# Mutations in a nanobody designed against phosphoribosyl-ATP pyrophosphatase

The nanobody covers a short loop and the neighbouring helices of a phosphoribosyl-ATP pyrophosphatase from Bacillota. This surface combines exposed backbone, aromatic side chains and charges of both signs. All structures and binding effects described here are computed, and none is measured.

Target sequence: MEDVLTELYEVVTQRHENPQEGSYTCYLFDQGLDKILKKVGEESAETIIAAKNGIKEDTVGEISDLLFHLVVMMKNEGITPDDVKAELSKRHQKSGNLKKFHQVDKNT

Starting nanobody sequence: DVQLQESGGGLVQAGGSLRLSCAASGSVSRMLMIGWWRQAPGKEREFVARIIDGTEIELADSVKGRFTISIDSAENTLALQMNRLKPEDTAVYYCFADLLRVYWGQGTQVTVSS

Numbering runs sequentially along each chain and follows no antibody scheme. At the start, the nanobody's CDR1 and CDR3 meet the target's Q20–S23 loop and the helical residues Y24 and F68, while CDR2 faces target Y27, K35 and K39. Each candidate is compared with its parent, the best design up to that point, and mutations always refer to the nanobody.

## CDR3 and CDR2 at the target's loop and lysines

D98S, in CDR3, is predicted to strengthen binding. The original aspartate lies against target S23 and Y24 and hydrogen-bonds to the Y24 backbone. Serine preserves these contacts and adds a hydrogen bond to the backbone of target G22. A small, neutral hydroxyl probably fits beside this backbone more easily than a carboxylate, which is costly to withdraw from water. The candidate becomes the parent.

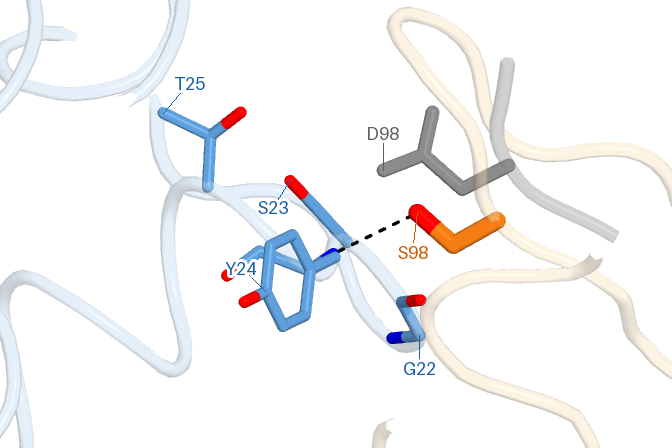
D98S beside target G22, S23, Y24 and T25, with the old side chain in gray, the new one in orange and target residues in blue. These views use one predicted model apiece and draw its polar contacts as dashes; the discussion ignores those that don't recur across predictions.

The CDR2 pair D53S/E56D leaves predicted binding about the same. Nanobody D53 forms a salt bridge with target K39 but also sits near the like charges of target E42 and E43. Serine replaces the bridge with a hydrogen bond and removes that repulsion, changes that may offset each other. At position 56, aspartate maintains the salt bridge to target K35. The parent is retained.

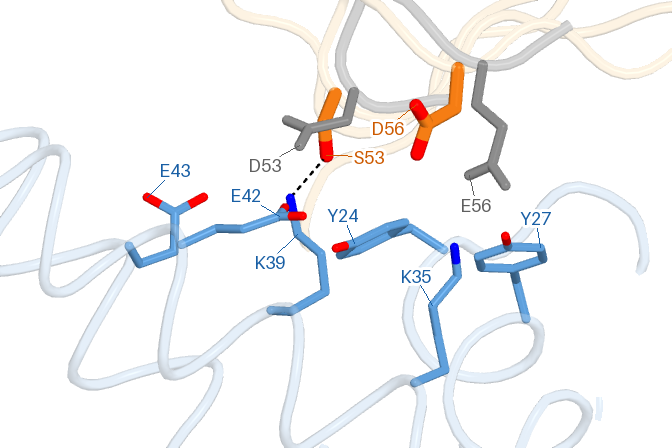
D53S/E56D with target K35, K39, E42 and E43.

With L100G, predicted binding is weaker. This CDR3 leucine covers a hydrophobic patch formed by target L8, V11 and F68, and its backbone hydrogen-bonds to target R15. Glycine only grazes R15, and nanobody S98 also loses its bond to target G22. The likely cost is the uncovered patch, perhaps compounded by a more flexible CDR3. Leucine stays.

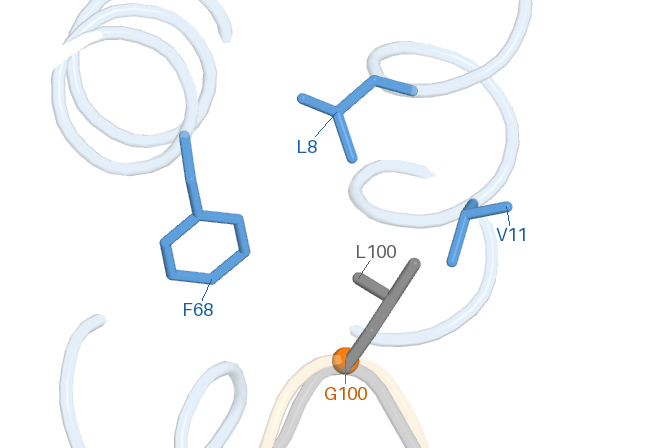
L100G with target L8, V11 and F68.

## CDR1 and CDR3 around target Y24

The candidate carrying L32F/D53G ranks higher. In the parent, CDR1 residue L32 touches only target Y24, whereas phenylalanine extends to D65, F68 and H69 as well. Glycine at position 53 makes no lasting contact, giving up both the salt bridge to target K39 and the repulsion from E42 and E43. Nanobody I52 also gains contact with target Y24. A broad ring among the target's aromatic residues is a plausible source of the gain, although the two mutations are not separated. Both are carried forward.

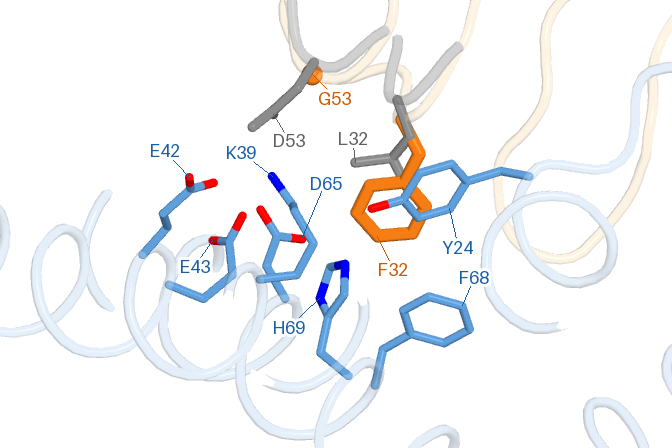
L32F/D53G with target Y24, K39, E42, E43, D65, F68 and H69.

F32V/F96Y is predicted to weaken binding. Valine at position 32 reaches target Y24 but falls short of D65, F68 and H69. In CDR3, tyrosine rests on target G22 as phenylalanine does. Nanobody E58 gains a hydrogen bond and packing with target Y27, while M33 and I52 lose contact with target S23 and Y24, respectively. The reduced reach at position 32 is the more evident explanation, though the tyrosine may contribute. Neither mutation is kept.

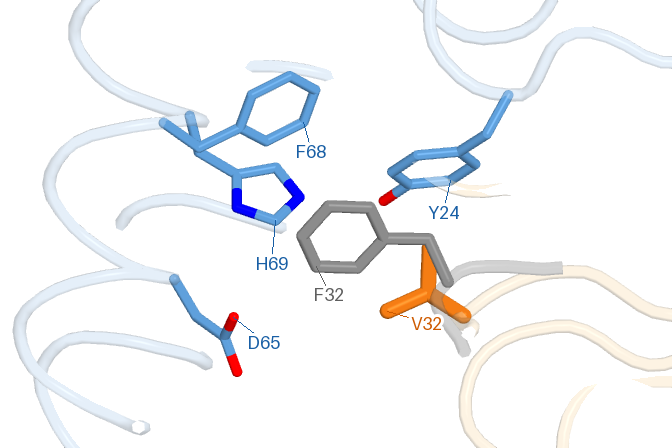
F32V with target Y24, D65, F68 and H69.

Predicted binding is much weaker with S98N. Asparagine still lies against target S23 and Y24 and bonds to the G22 backbone, but the hydrogen bond to the Y24 backbone disappears. A new contact between nanobody R30 and target G61 does not compensate. The amide may be too large to occupy the position of the serine hydroxyl, and serine is retained.

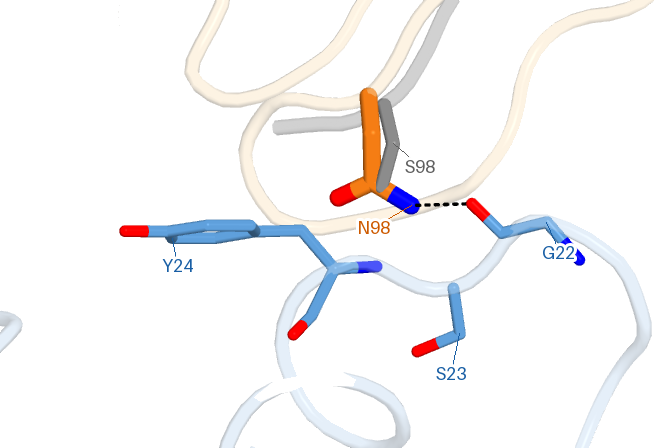
S98N beside target G22, S23 and Y24.

M33L/R101W ranks much lower than the parent. Methionine 33, in CDR1, stretches across target G22, S23, Y24 and Y27, whereas leucine contacts Y24 alone. In CDR3, tryptophan lies against target V11 and R15, where arginine merely brushes R15. Elsewhere, nanobody I52 leaves target Y24, L100 loses its backbone bond to target R15, and W104 leaves target E21. These scattered losses suggest a shifted fit, which either mutation could cause. The pair is discarded.

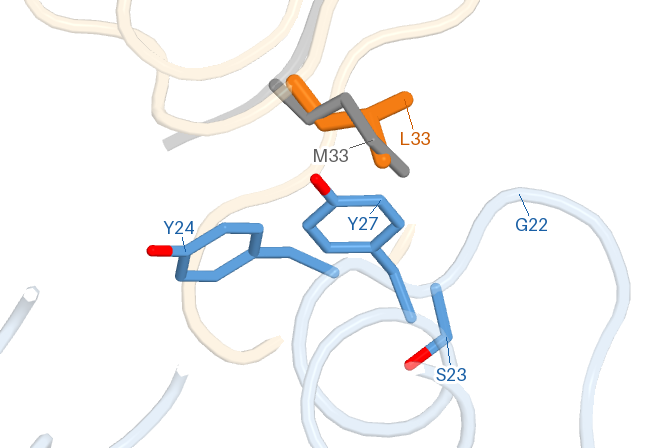
M33L with target G22, S23, Y24 and Y27.

On its own, M33V is predicted to weaken binding greatly. Like leucine, valine retains only target Y24 from the surface that methionine covers. Nanobody S98, V102 and W104 also lose their contacts with target S23, G22 and E21, respectively. The long, flexible, unbranched methionine appears to help seat the target loop against the nanobody in a way that a short, branched side chain cannot. It remains in place.

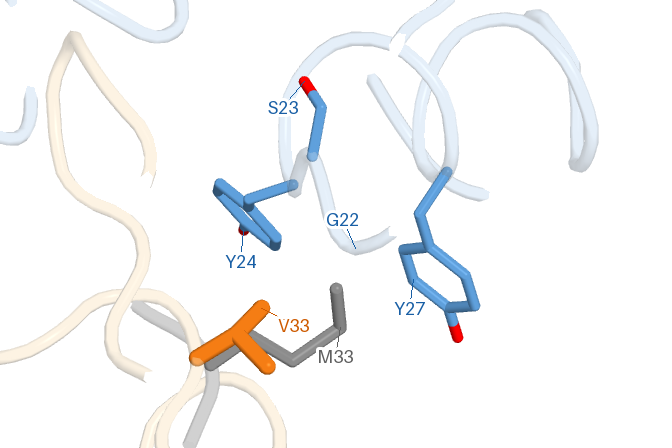
M33V with target G22, S23, Y24 and Y27.

S98L also ranks much lower. The parent's serine bonds to the backbone of target G22 and Y24, and the leucine side chain can form no such bonds. The candidate yields no reliable binding pose, so its contacts cannot be assigned, but nonpolar bulk beside a polar backbone is a reasonable suspect. The parent is unchanged.

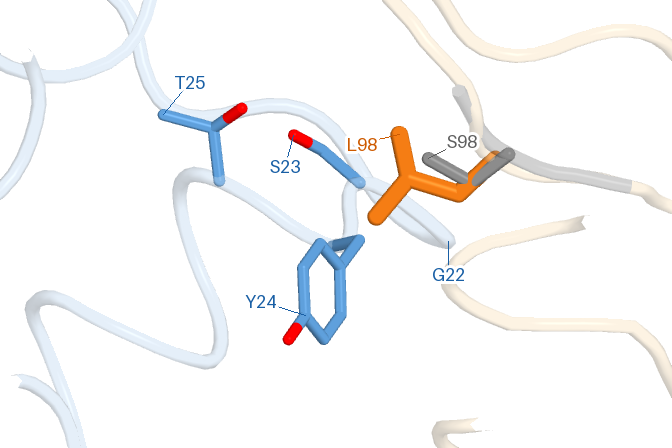
S98L laid onto the parent's pose, with target G22, S23, Y24 and T25.

For the CDR1 pair R30H/F32T, predicted binding is weaker. Nanobody R30 forms salt bridges with target E62 and D65 and a hydrogen bond to the G61 backbone. Histidine, shorter and mostly neutral, holds no steady contact. Threonine at position 32, like valine, touches only target Y24. Nanobody E58 again engages target Y27, and M33 loses target S23. Both mutations remove contacts with the same target helix, so their costs cannot be separated, and neither is kept.

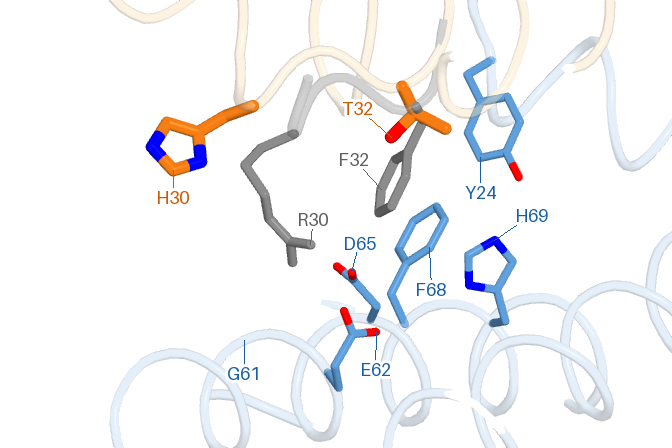
R30H/F32T with target Y24, G61, E62, D65, F68 and H69.

The reversion S98D is predicted to weaken binding. Aspartate keeps the packing on target S23 and Y24 and the bond to the Y24 backbone, but not the bond to G22. Nanobody F32 also loses target D65 and H69, which suggests that position 98 influences how CDR1 sits. Serine stays.

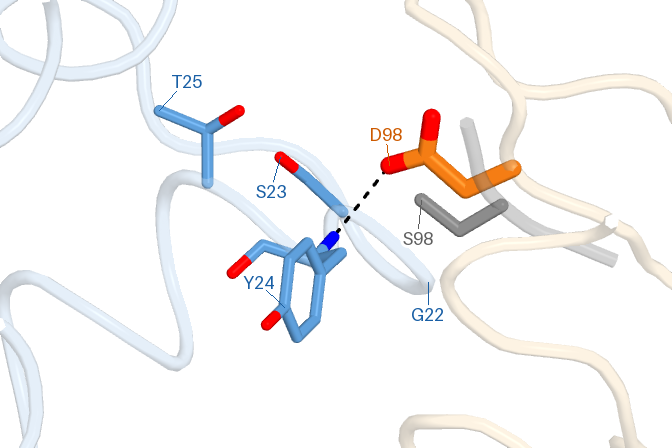
S98D beside target G22, S23, Y24 and T25.

M33W/S98M ranks much lower. In the parent, both positions lie against target S23 and Y24, and the candidate enlarges both while removing the serine hydroxyl. No dependable pose emerges. Crowding is plausible, but there are no trustworthy contacts to show which mutation is responsible, and the pair is set aside.

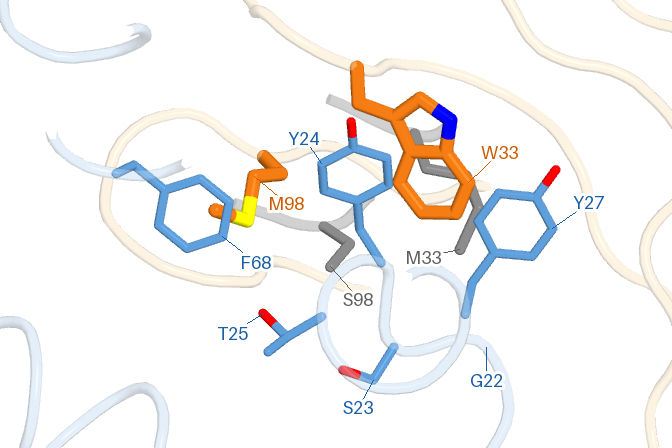
M33W/S98M with target G22, S23, Y24, Y27 and F68.

## The framework face and the flanking CDR contacts

Predicted binding is stronger with F96I. Phenylalanine at the base of CDR3 rests on target G22, which isoleucine only just reaches. Framework residue W37 now packs against G22, and nanobody E58 gains a hydrogen bond and packing with target Y27, although M33 loses Y27. The benefit seems indirect: a smaller hydrophobic side chain may let the target loop settle against the framework. The E58 contacts are unlikely to be the whole reason, since they also appear in lower-ranking candidates. This candidate becomes the parent.

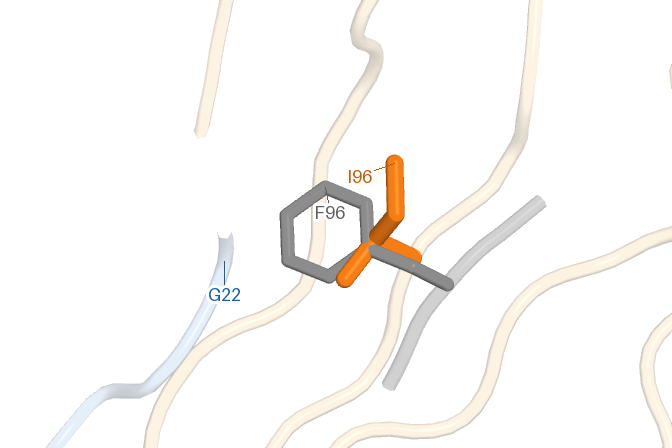
F96I beside target G22.

I52E/I96P is predicted to weaken binding substantially. In CDR2, isoleucine 52 lies against target Y24 and Y27. Glutamate keeps Y27 and forms salt bridges with target K35 and K39, but loses Y24. Proline at position 96 has no stable target contact. Nanobody M33, W37 and E56 gain interactions with target Y27, E21 and K38, respectively, while F32 loses target F68, M33 loses G22 and R45 loses its salt bridge to E21. Exposed charge pairs may be poor compensation for hydrophobic packing, and proline may distort the base of CDR3. Neither mutation is adopted.

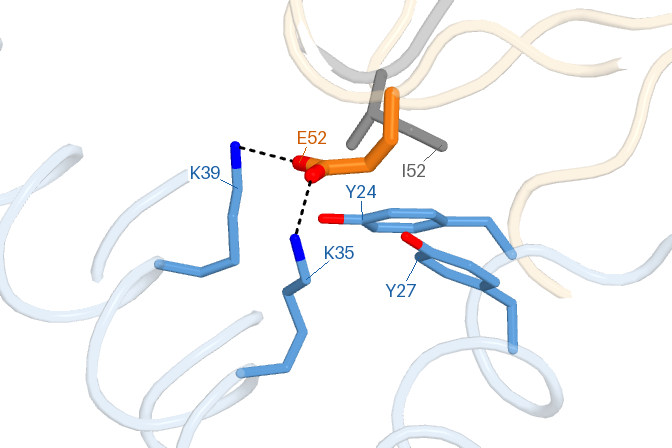
I52E with target Y24, Y27, K35 and K39.

The CDR3 pair S98D/L100G ranks much lower. Aspartate retains the packing and backbone bond at target Y24 but loses S23. Glycine makes a backbone hydrogen bond to target R15, yet gives up leucine's contacts with L8 and F68. Each mutation is unfavorable alone in an earlier parent, so both may contribute here, and both are dropped.

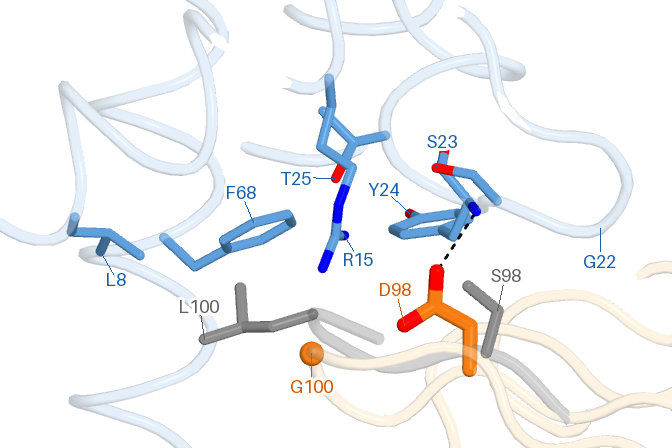
S98D/L100G with target L8, R15, S23, Y24 and F68.

With S98D alone in this parent, predicted binding is much weaker. Aspartate again keeps target Y24 and loses S23, and nanobody F32 loses target D65 and H69. Serine is retained, and because it has no bond to target G22 in this parent, that bond cannot fully explain its advantage. Its small size and neutrality probably matter as well.

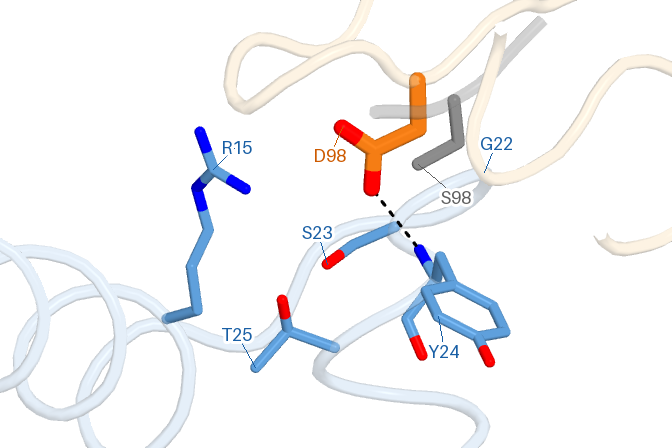
S98D with target R15, G22, S23, Y24 and T25.

L99N/L100F makes little difference to predicted binding. Position 99 only skims target Y24 and T25, whether it holds leucine or asparagine. At position 100, phenylalanine keeps target F68 and exchanges L8 for V11. The patch thus appears to accept either large hydrophobic residue, and the parent stands.

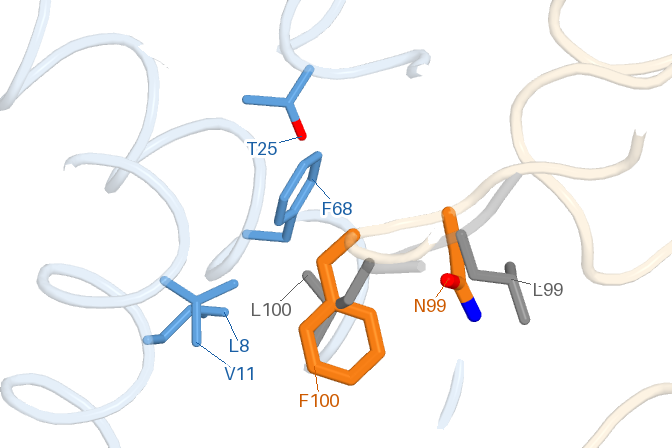
L99N/L100F with target L8, V11, T25 and F68.

S98T is predicted to weaken binding. Threonine still lies against target S23 and Y24, but bonds to the backbone of G22 instead of Y24, and nanobody I52 loses its contact with target Y24. Even one added methyl group seems enough to redirect the hydroxyl at this site. Serine is kept.

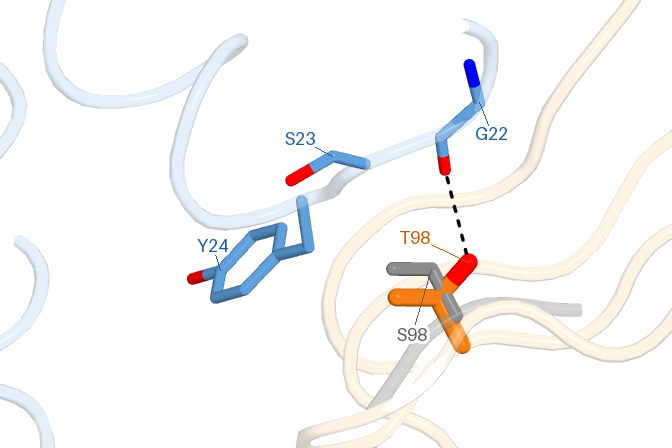
S98T beside target G22, S23 and Y24.

R30H/I52Y ranks much lower. Histidine again forfeits the salt bridges that nanobody R30 makes with target E62 and D65. Tyrosine at position 52 contacts target Y24 and Y27, as isoleucine does, but nanobody R50 and E58 both lose their hold on Y27. The lost charge pairing and displacement by the larger ring could each contribute. Neither mutation is carried forward.

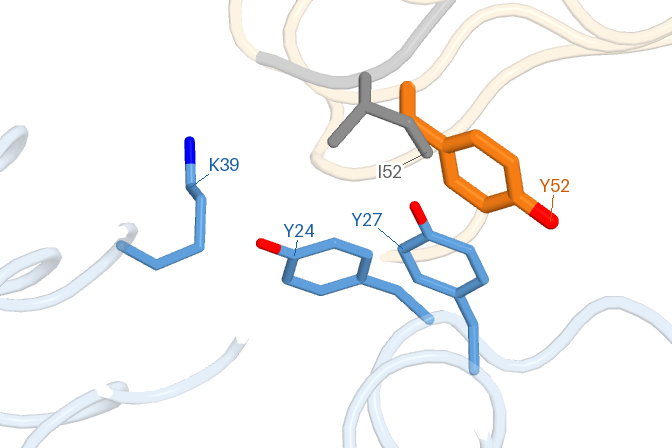
I52Y with target Y24, Y27 and K39.

## The interface as a whole

The best design carries L32F/D53G/F96I/D98S. Its predicted binding is much stronger than that of the starting nanobody, and its interface is modelled with moderate confidence.

Final nanobody sequence: DVQLQESGGGLVQAGGSLRLSCAASGSVSRMFMIGWWRQAPGKEREFVARIIGGTEIELADSVKGRFTISIDSAENTLALQMNRLKPEDTAVYYCIASLLRVYWGQGTQVTVSS

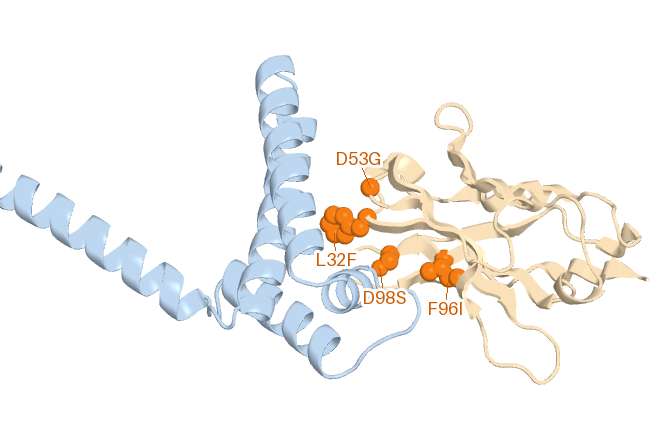
The final complex, with the target in pale blue, the nanobody in pale orange and the side chains that differ from the start as orange spheres.

The predictions favor a close fit around target Y24 and the loop before it. Nanobody position 98 does best with a small, neutral serine bonded to the Y24 backbone, and position 33 with a flexible methionine across target G22 and Y24. Position 100 needs a large hydrophobic side chain on target F68. At position 96, isoleucine is preferred to phenylalanine, apparently leaving room for the target loop to lie against the framework, where W37, R45 and W104 meet target E21.

Evidence from paired mutations, which is less direct, favors an aromatic ring at nanobody position 32 spanning target Y24, D65, F68 and H69. It also favors arginine at position 30 opposite target E62 and D65, and isoleucine at position 52 on target Y24 and Y27. An acidic residue at position 56 pairs with target K35, while the salt bridge from position 53 to target K39 appears dispensable.

The predictions argue against charge or added bulk at nanobody position 98, branched replacements for M33, glycine at position 100 and small side chains at position 32. They also suggest avoiding new peripheral contacts that come at the expense of packing around target Y24 and F68.